# Mutating an antibody Fv against actinorhodin polyketide synthase

The target is actinorhodin polyketide synthase from Actinomycetes, possibly just one domain of it. Its binding site is mostly helical, mixing acidic and basic side chains with a small hydrophobic patch.

Target sequence: MRLDELIAILRRCAGADEDVVLDDTIVDTDFESLGYDSIALLEVTSDIERSQHIELGDDAIKVTTTPREVLALVAERGA

Starting Fv: VH: QVQLQQSGAELMNPGASVKISCKSTGYSFTDSEFEWVKQRPGHGLEWMGEIFVSNGITNHNEKFKGKAIFTADASSNTAYMELSSLTSEDSAVYYCARDSEEPRIVMAYWGQGTLVTVSA VL: DVLMTQTPLSLPVSLGDQASISCRSSQTGNELLLALKLEWYLQKPGQSPKLLIYKASKRASGVPDRVSGSGSGTDFTLKISRVEAEDLGVYYCFQFVKLPGTFGGGTKLEIK

The predicted pose of the binder on its target:
Amino acid sequence: MRLDELIAILRRCAGADEDVVLDDTIVDTDFESLGYDSIALLEVTSDIERSQHIELGDDAIKVTTTPREVLALVAERGA
Amino acid sequence: QVQLQQSGAELMNPGASVKISCKSTGYSFTDSEFEWVKQRPGHGLEWMGEIFVSNGITNHNEKFKGKAIFTADASSNTAYMELSSLTSEDSAVYYCARDSEEPRIVMAYWGQGTLVTVSA
Amino acid sequence: DVLMTQTPLSLPVSLGDQASISCRSSQTGNELLLALKLEWYLQKPGQSPKLLIYKASKRASGVPDRVSGSGSGTDFTLKISRVEAEDLGVYYCFQFVKLPGTFGGGTKLEIK
């Protein structure tokens, strides 16, 4: 999964503050700081699982997780 | 003004294969996906699976794994479904659908349907 | 697979009546996500399905105000406040919280 694919998912899921710019600069900013709560991250997780054909589970991505950590997790779980 | 145009009706012999096309015109975006839906005569709608155009990743309803193969041509914004080893149970109308970007809706636009009839 | 149970299977009405269609999910857990991924479709006779409602309650473009969706948890309702001839057809709910996506069995709205 590329960062631009993850950013597209983040934009369409509830949680991002209108004042937060979702671009390459967010790669090390945790999701809580980006405005995502645990419900929004369930939506993000579901969309990643479908678009990448992988299993993550409901606990894999937390409010303290960063986009970089998500990209690494998807790479580990994917083919 | 997004439109999906499917290929025409097919009359097929048992055991044959058929490939249905679904061409999207109008607005498109890189992360788009196509969905395939089966409807047997007098029955409801059944989700078969999907393809993500940018990376070619597919998901199947397990019932159709091995029956249907999904492909796409990103340059022509066209999705394809190939059905193999046709039986009378495959006689149905097959729809393609495509997502919208904002708001993101998985089956925002629908093709006209393709009737596949498998004869004895 | 998540089972979507629609009731009634057939709903005969007179023009101008209110219609109410129920959709119940077998999904356990993550019910808040279900509302975010719950959609309603109408298939008019001889036509392709058309999106009416997304995220349980949001009207798609061009859908009249008389069509509304509501619900939470595992129970969702589509209502038509004053049925018109263009509302006739088969209504389906759909979830995409989990693979595979699943439709309800359909509710046929027809003139009695």

All structures and binding effects here are computational predictions, not experimental measurements. Binder residues carry HC (heavy chain) or LC (light chain), and unprefixed residues belong to the target. Numbering is sequential along each chain. Each design is made from, and compared with, the best so far: the incumbent.

## HC N59D

HC N59D is predicted to weaken binding. In CDR-H2, HC Asn59 hydrogen-bonds to His53 and the Arg50 backbone. Aspartate keeps only the His53 bond, probably because it lacks the amide hydrogen that a backbone carbonyl needs.

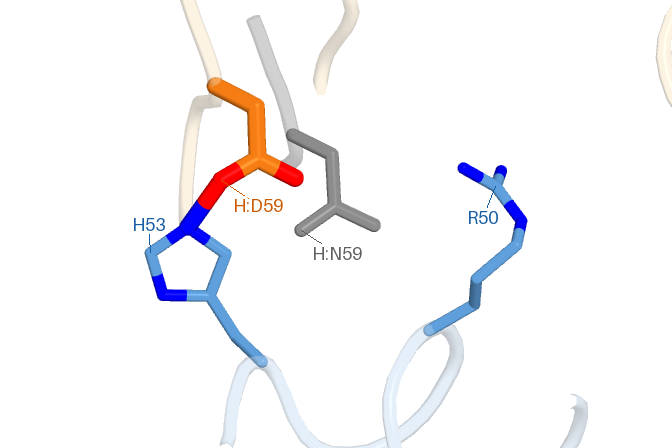
HC N59D beside Arg50 and His53, with the old side chain gray, the new one orange and target residues blue. Here and below, any dashes link polar atoms that lie close in one sampled model; the text counts only contacts that most of the models share.

## HC N55Y + LC L99D

With HC N55Y + LC L99D, the modelled grip loosens greatly. HC Asn55 sits at the interface's edge, while LC Leu99 rests against Arg50. The variant cannot be placed reliably, so added bulk and lost packing remain only possible causes.

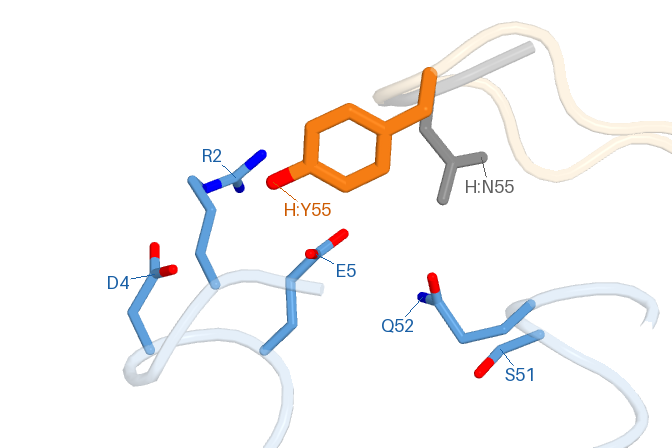
HC N55Y laid onto the incumbent's pose, near Arg2, Asp4, Glu5, Ser51 and Gln52.

## HC N59L

The computed interface for HC N59L is far worse than the incumbent's. No dependable binding geometry emerges. Leucine's side chain can make neither of asparagine's hydrogen bonds, which may explain why it fares worse than aspartate.

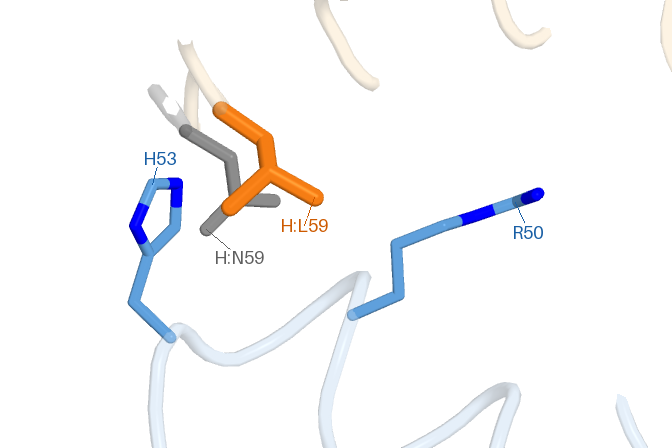
HC N59L with Arg50 and His53.

## HC S54R

For HC S54R, the expected change in binding is negligible. HC Ser54 in CDR-H2 only grazes Glu5. Arginine forms a salt bridge with Asp4 but also approaches Arg2, so attraction and repulsion may cancel.

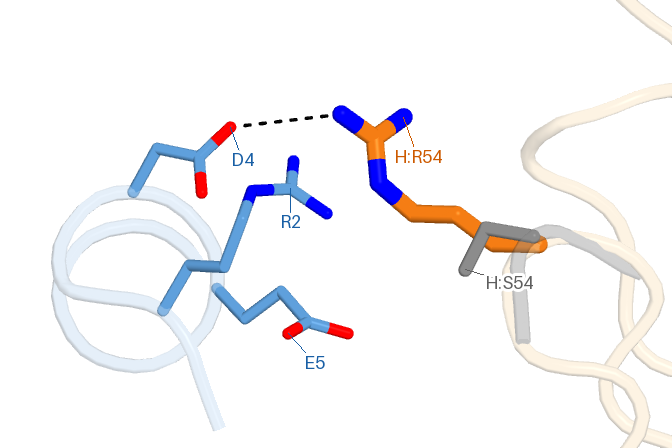
HC S54R with Arg2, Asp4 and Glu5.

## HC E50D + LC L32V

The HC E50D + LC L32V design is predicted to bind much like the incumbent. Both side chains shorten yet keep their roles: HC Asp50 pairs with Arg50, and LC Val32 lies against Ile39.

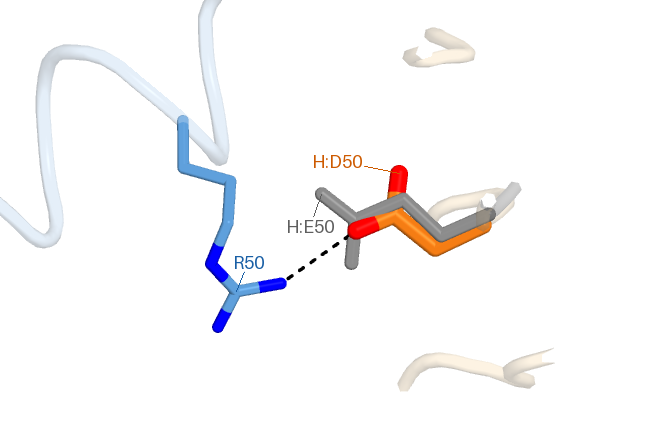
HC E50D beside Arg50.

## HC D31Y + HC I57N

HC D31Y + HC I57N greatly strengthens predicted binding, and this design becomes the incumbent. In CDR-H1, HC Asp31 hardly reaches Ala8. Tyrosine spreads across Asp4, Glu5 and Ala8 and hydrogen-bonds to Asp4, while its backbone bonds to Arg12. A neutral ring plausibly suits this acidic stretch better than another acid.

In CDR-H2, HC Asn57 trades isoleucine's packing against Ser51 and Gln52 for a hydrogen bond to the Ser51 backbone, keeping contact with His53. HC Ser54 also gains a bond to Glu5 and HC Arg104 a salt bridge to Asp47, though CDR-L1 loses some contacts. Neither mutation can be credited alone.

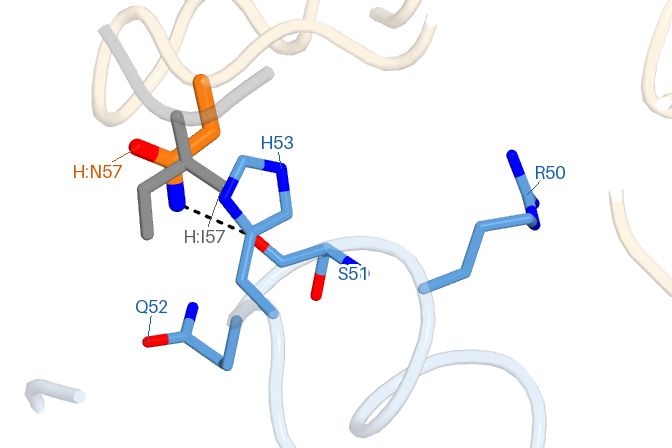
HC I57N with Arg50, Ser51, Gln52 and His53.

## HC Y31N + HC S54Q

After HC Y31N + HC S54Q, the computed hold is much looser. HC Asn31 gives up tyrosine's packing and hydrogen bonds, and HC Gln54 touches Glu5 without bonding to it. Either loss could matter.

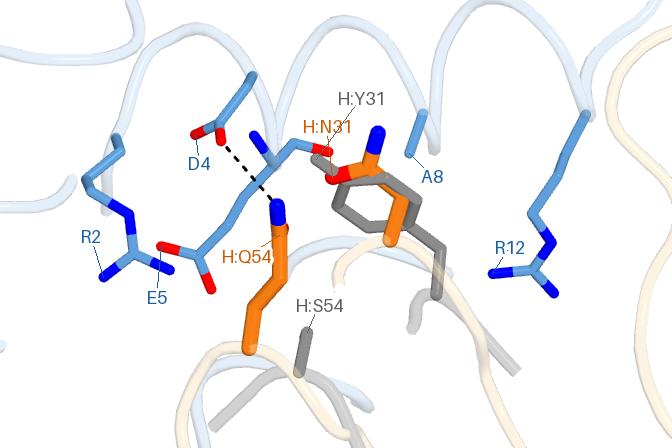
HC Y31N + HC S54Q with Arg2, Asp4, Glu5, Ala8 and Arg12.

## HC V106A + LC K37L

The modelled interface for HC V106A + LC K37L roughly equals the incumbent's. HC Val106 has little contact to lose, but replacing LC Lys37 removes both a salt bridge to Asp47 and a positive charge near Arg50. That relief, plus a new bridge from HC Glu35 to Arg50, may balance the loss.

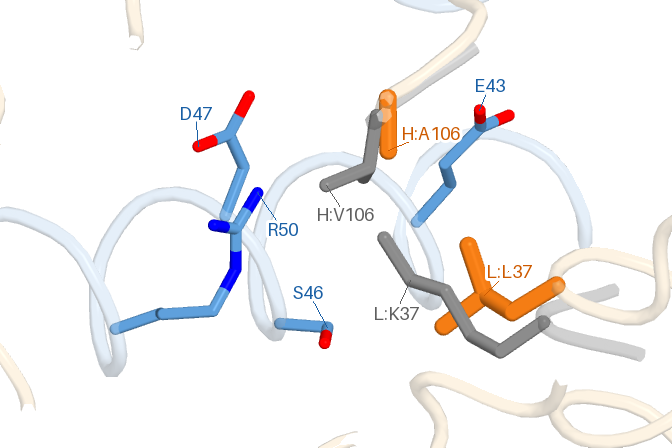
HC V106A + LC K37L with Glu43, Ser46, Asp47 and Arg50.

## HC N57D

HC N57D brings a large decrease in predicted binding. Aspartate loses the bond to the Ser51 backbone and most contact with His53, and neighbouring HC Ser54 and HC Asn55 lose their hydrogen bonds too. The amide donor probably helps seat the loop, and new salt bridges to Arg50 elsewhere do not compensate.

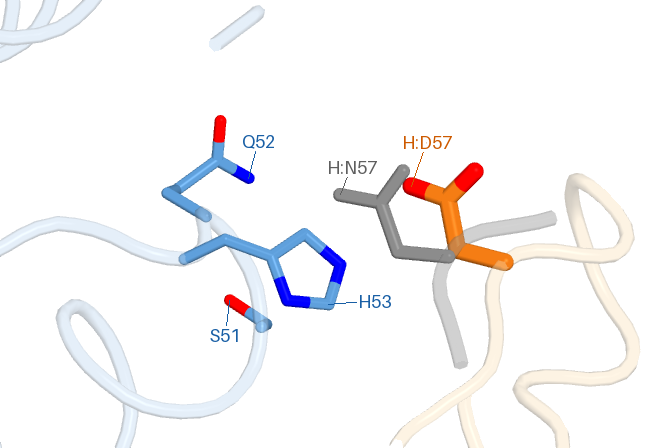
HC N57D with Ser51, Gln52 and His53.

## LC L33F + LC L36P

The LC L33F + LC L36P design is expected to bind far more loosely. These CDR-L1 leucines cover Ile39, Leu42 and Ser46. Phenylalanine retains only Leu42, while proline scarcely reaches Ile39 and may also distort the loop.

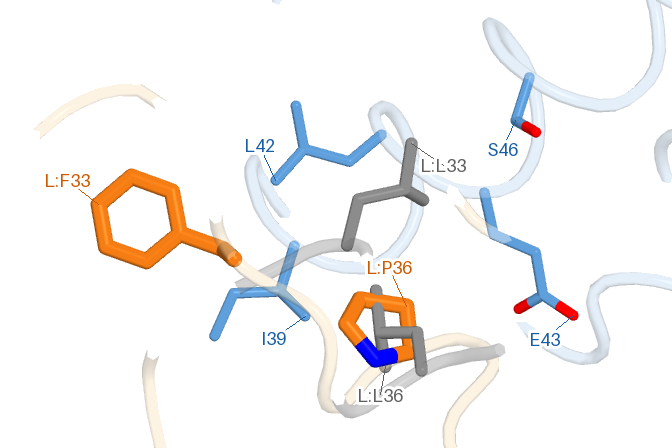
LC L33F + LC L36P with Ile39, Leu42, Glu43 and Ser46.

## HC S54H + HC E101W

HC S54H + HC E101W sharply weakens modelled binding. Histidine preserves the Glu5 contacts, and tryptophan in CDR-H3 adds Ala8 to the existing Arg12 contact. However, HC Tyr31 loses its backbone bond to Arg12, and HC Asn57 its packing against His53. The larger residues may shift the fit, though gains elsewhere leave the cause unclear.

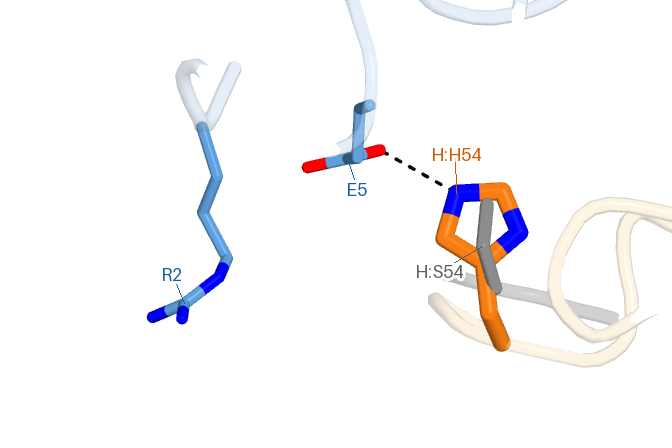
HC S54H with Arg2 and Glu5.

## HC S54N + LC K37R

With HC S54N + LC K37R, the predicted grip slackens. Arginine keeps the Asp47 bridge and adds a salt bridge, a hydrogen bond and packing at Glu43. HC Asn54 still bonds to Glu5 but no longer packs there, and HC Asn57 slips off His53. Extra contacts in one place need not improve the whole.

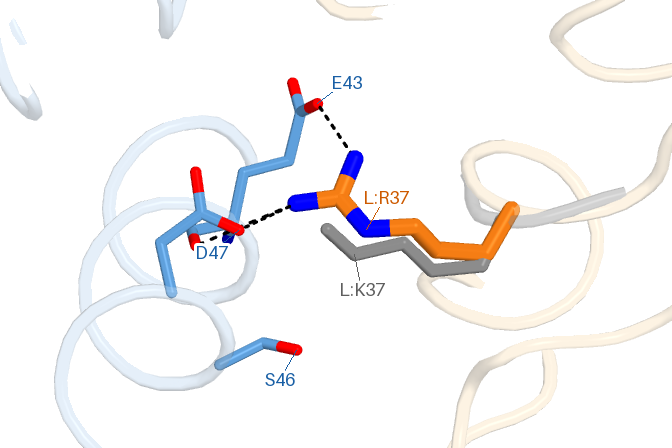
LC K37R with Glu43, Ser46 and Asp47.

## HC E50Q + HC F52D

The computed interface for HC E50Q + HC F52D is far poorer than the incumbent's. No trustworthy structure results. The likely costs are the charge that pairs HC Glu50 with Arg50 and the HC Phe52 ring that covers Arg50 and Ser51.

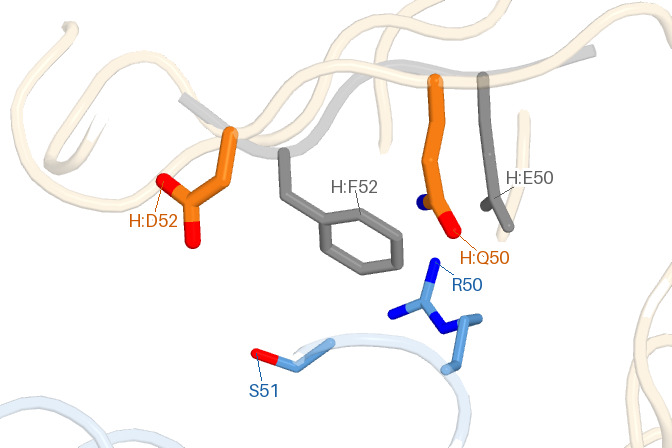
HC E50Q + HC F52D with Arg50 and Ser51.

## HC D99Q + HC R104D

For HC D99Q + HC R104D, predicted binding hardly changes. HC position 99 stays peripheral. HC Asp104 keeps the backbone bond with Arg12, gains Ala14 contacts and ends the repulsion from Arg12 and Arg50. This may offset its own closeness to Glu43 and the binder's lost salt bridges to Asp47 and Glu43.

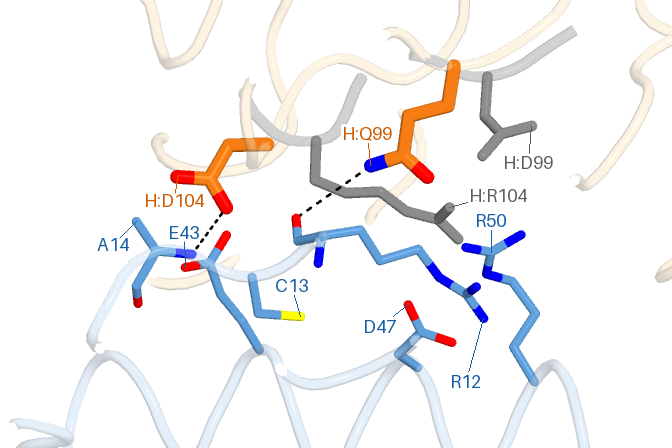
HC D99Q + HC R104D with Arg12, Cys13, Ala14, Glu43, Asp47 and Arg50.

## HC P103T

The HC P103T design is predicted to bind more tightly and becomes the incumbent. Threonine, like proline, only brushes Arg12, but adjacent HC Arg104 now lies against Glu43 and Asp47. Releasing proline's backbone constraint may let CDR-H3 settle better.

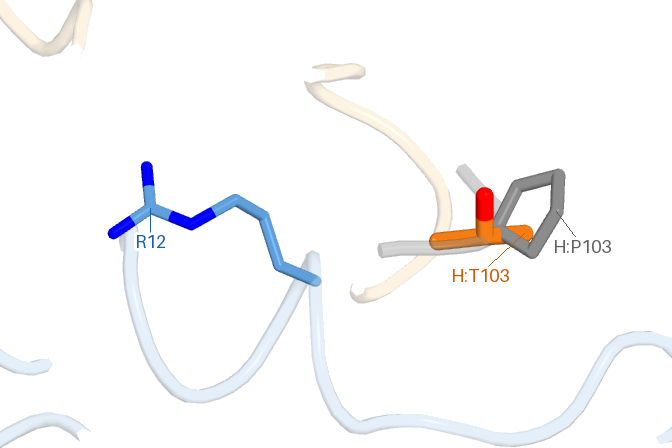
HC P103T beside Arg12.

## HC V106L + LC L32I

HC V106L + LC L32I strengthens computed binding, and both mutations carry forward. Their direct contacts are unchanged: HC Leu106 grazes Arg50, and LC Ile32 rests on Leu42. Elsewhere, the HC Ser100 backbone gains a hydrogen bond to Arg12 and LC Lys37 one to Ser46, while LC Phe96 leaves Arg50. The benefit appears indirect and cannot be assigned to either mutation.

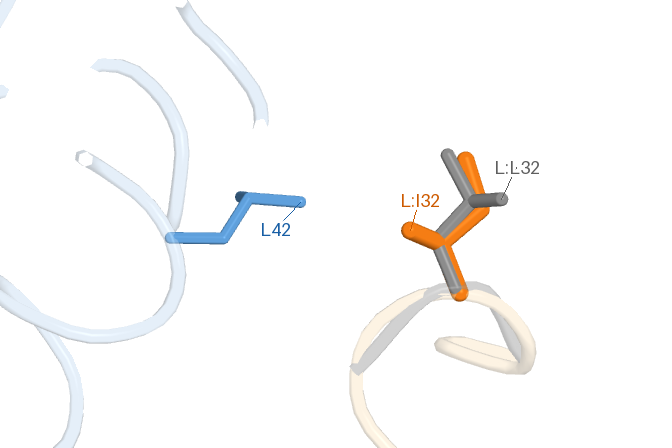
LC L32I beside Leu42.

## HC T103N

After HC T103N, the modelled grip is about the same, so threonine stays. Both residues merely skim Arg12, consistent with the earlier gain coming from the removal of proline.

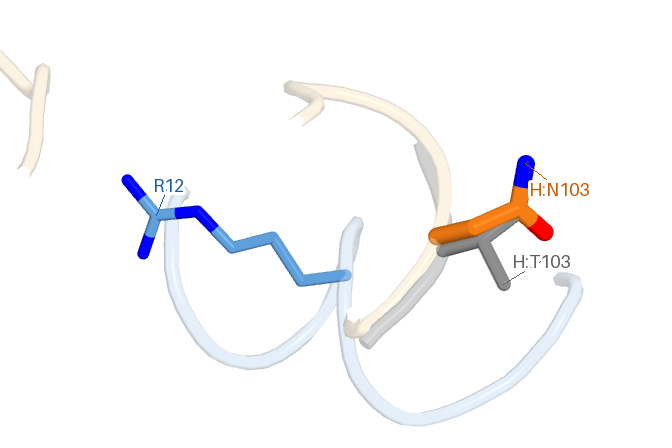
HC T103N beside Arg12.

## HC D31Y + HC I57N + HC P103T + HC V106L + LC L32I

The best design carries these five mutations. It is predicted to bind far better than the starting Fv, with a confidently modelled interface.

Final Fv: VH: QVQLQQSGAELMNPGASVKISCKSTGYSFTYSEFEWVKQRPGHGLEWMGEIFVSNGNTNHNEKFKGKAIFTADASSNTAYMELSSLTSEDSAVYYCARDSEETRILMAYWGQGTLVTVSA VL: DVLMTQTPLSLPVSLGDQASISCRSSQTGNEILLALKLEWYLQKPGQSPKLLIYKASKRASGVPDRVSGSGSGTDFTLKISRVEAEDLGVYYCFQFVKLPGTFGGGTKLEIK

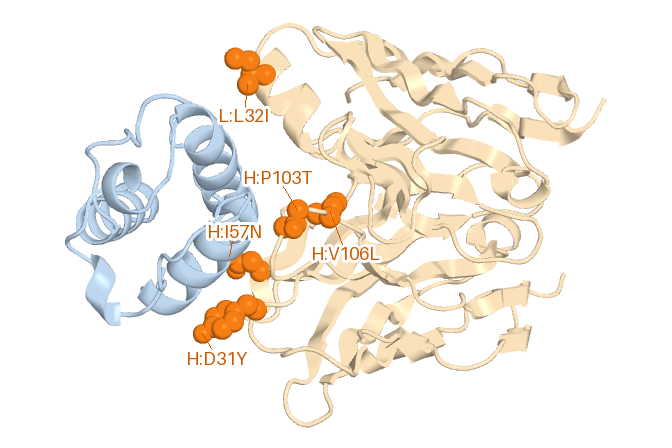
The final complex, with the target pale blue, the binder pale orange and the mutated side chains as orange spheres.

## What this target wants

The predictions favor tyrosine at HC 31 across Asp4, Glu5 and Ala8, with a small hydrogen-bonding serine at HC 54. They favor neutral amides at HC 57 and HC 59 for the Ser51 and Arg50 backbone. Around Arg50's side chain, the best design retains acids at HC 33 and HC 50, an aromatic ring at HC 52 and leucine at LC 99.

Aliphatic residues at LC 32, LC 33 and LC 36 suit the Ile39 and Leu42 patch, and threonine or asparagine is preferred over proline at HC 103. The salt bridges to Asp47 appear replaceable when other changes compensate.

The predictions argue against aspartate at HC 57 or HC 59, despite the nearby arginine, and against leucine at HC 59. Paired mutations also suggest avoiding a larger HC 54 once HC Tyr31 is present, phenylalanine and proline in place of LC Leu33 and LC Leu36, and any stripping of the charge and packing around Arg50.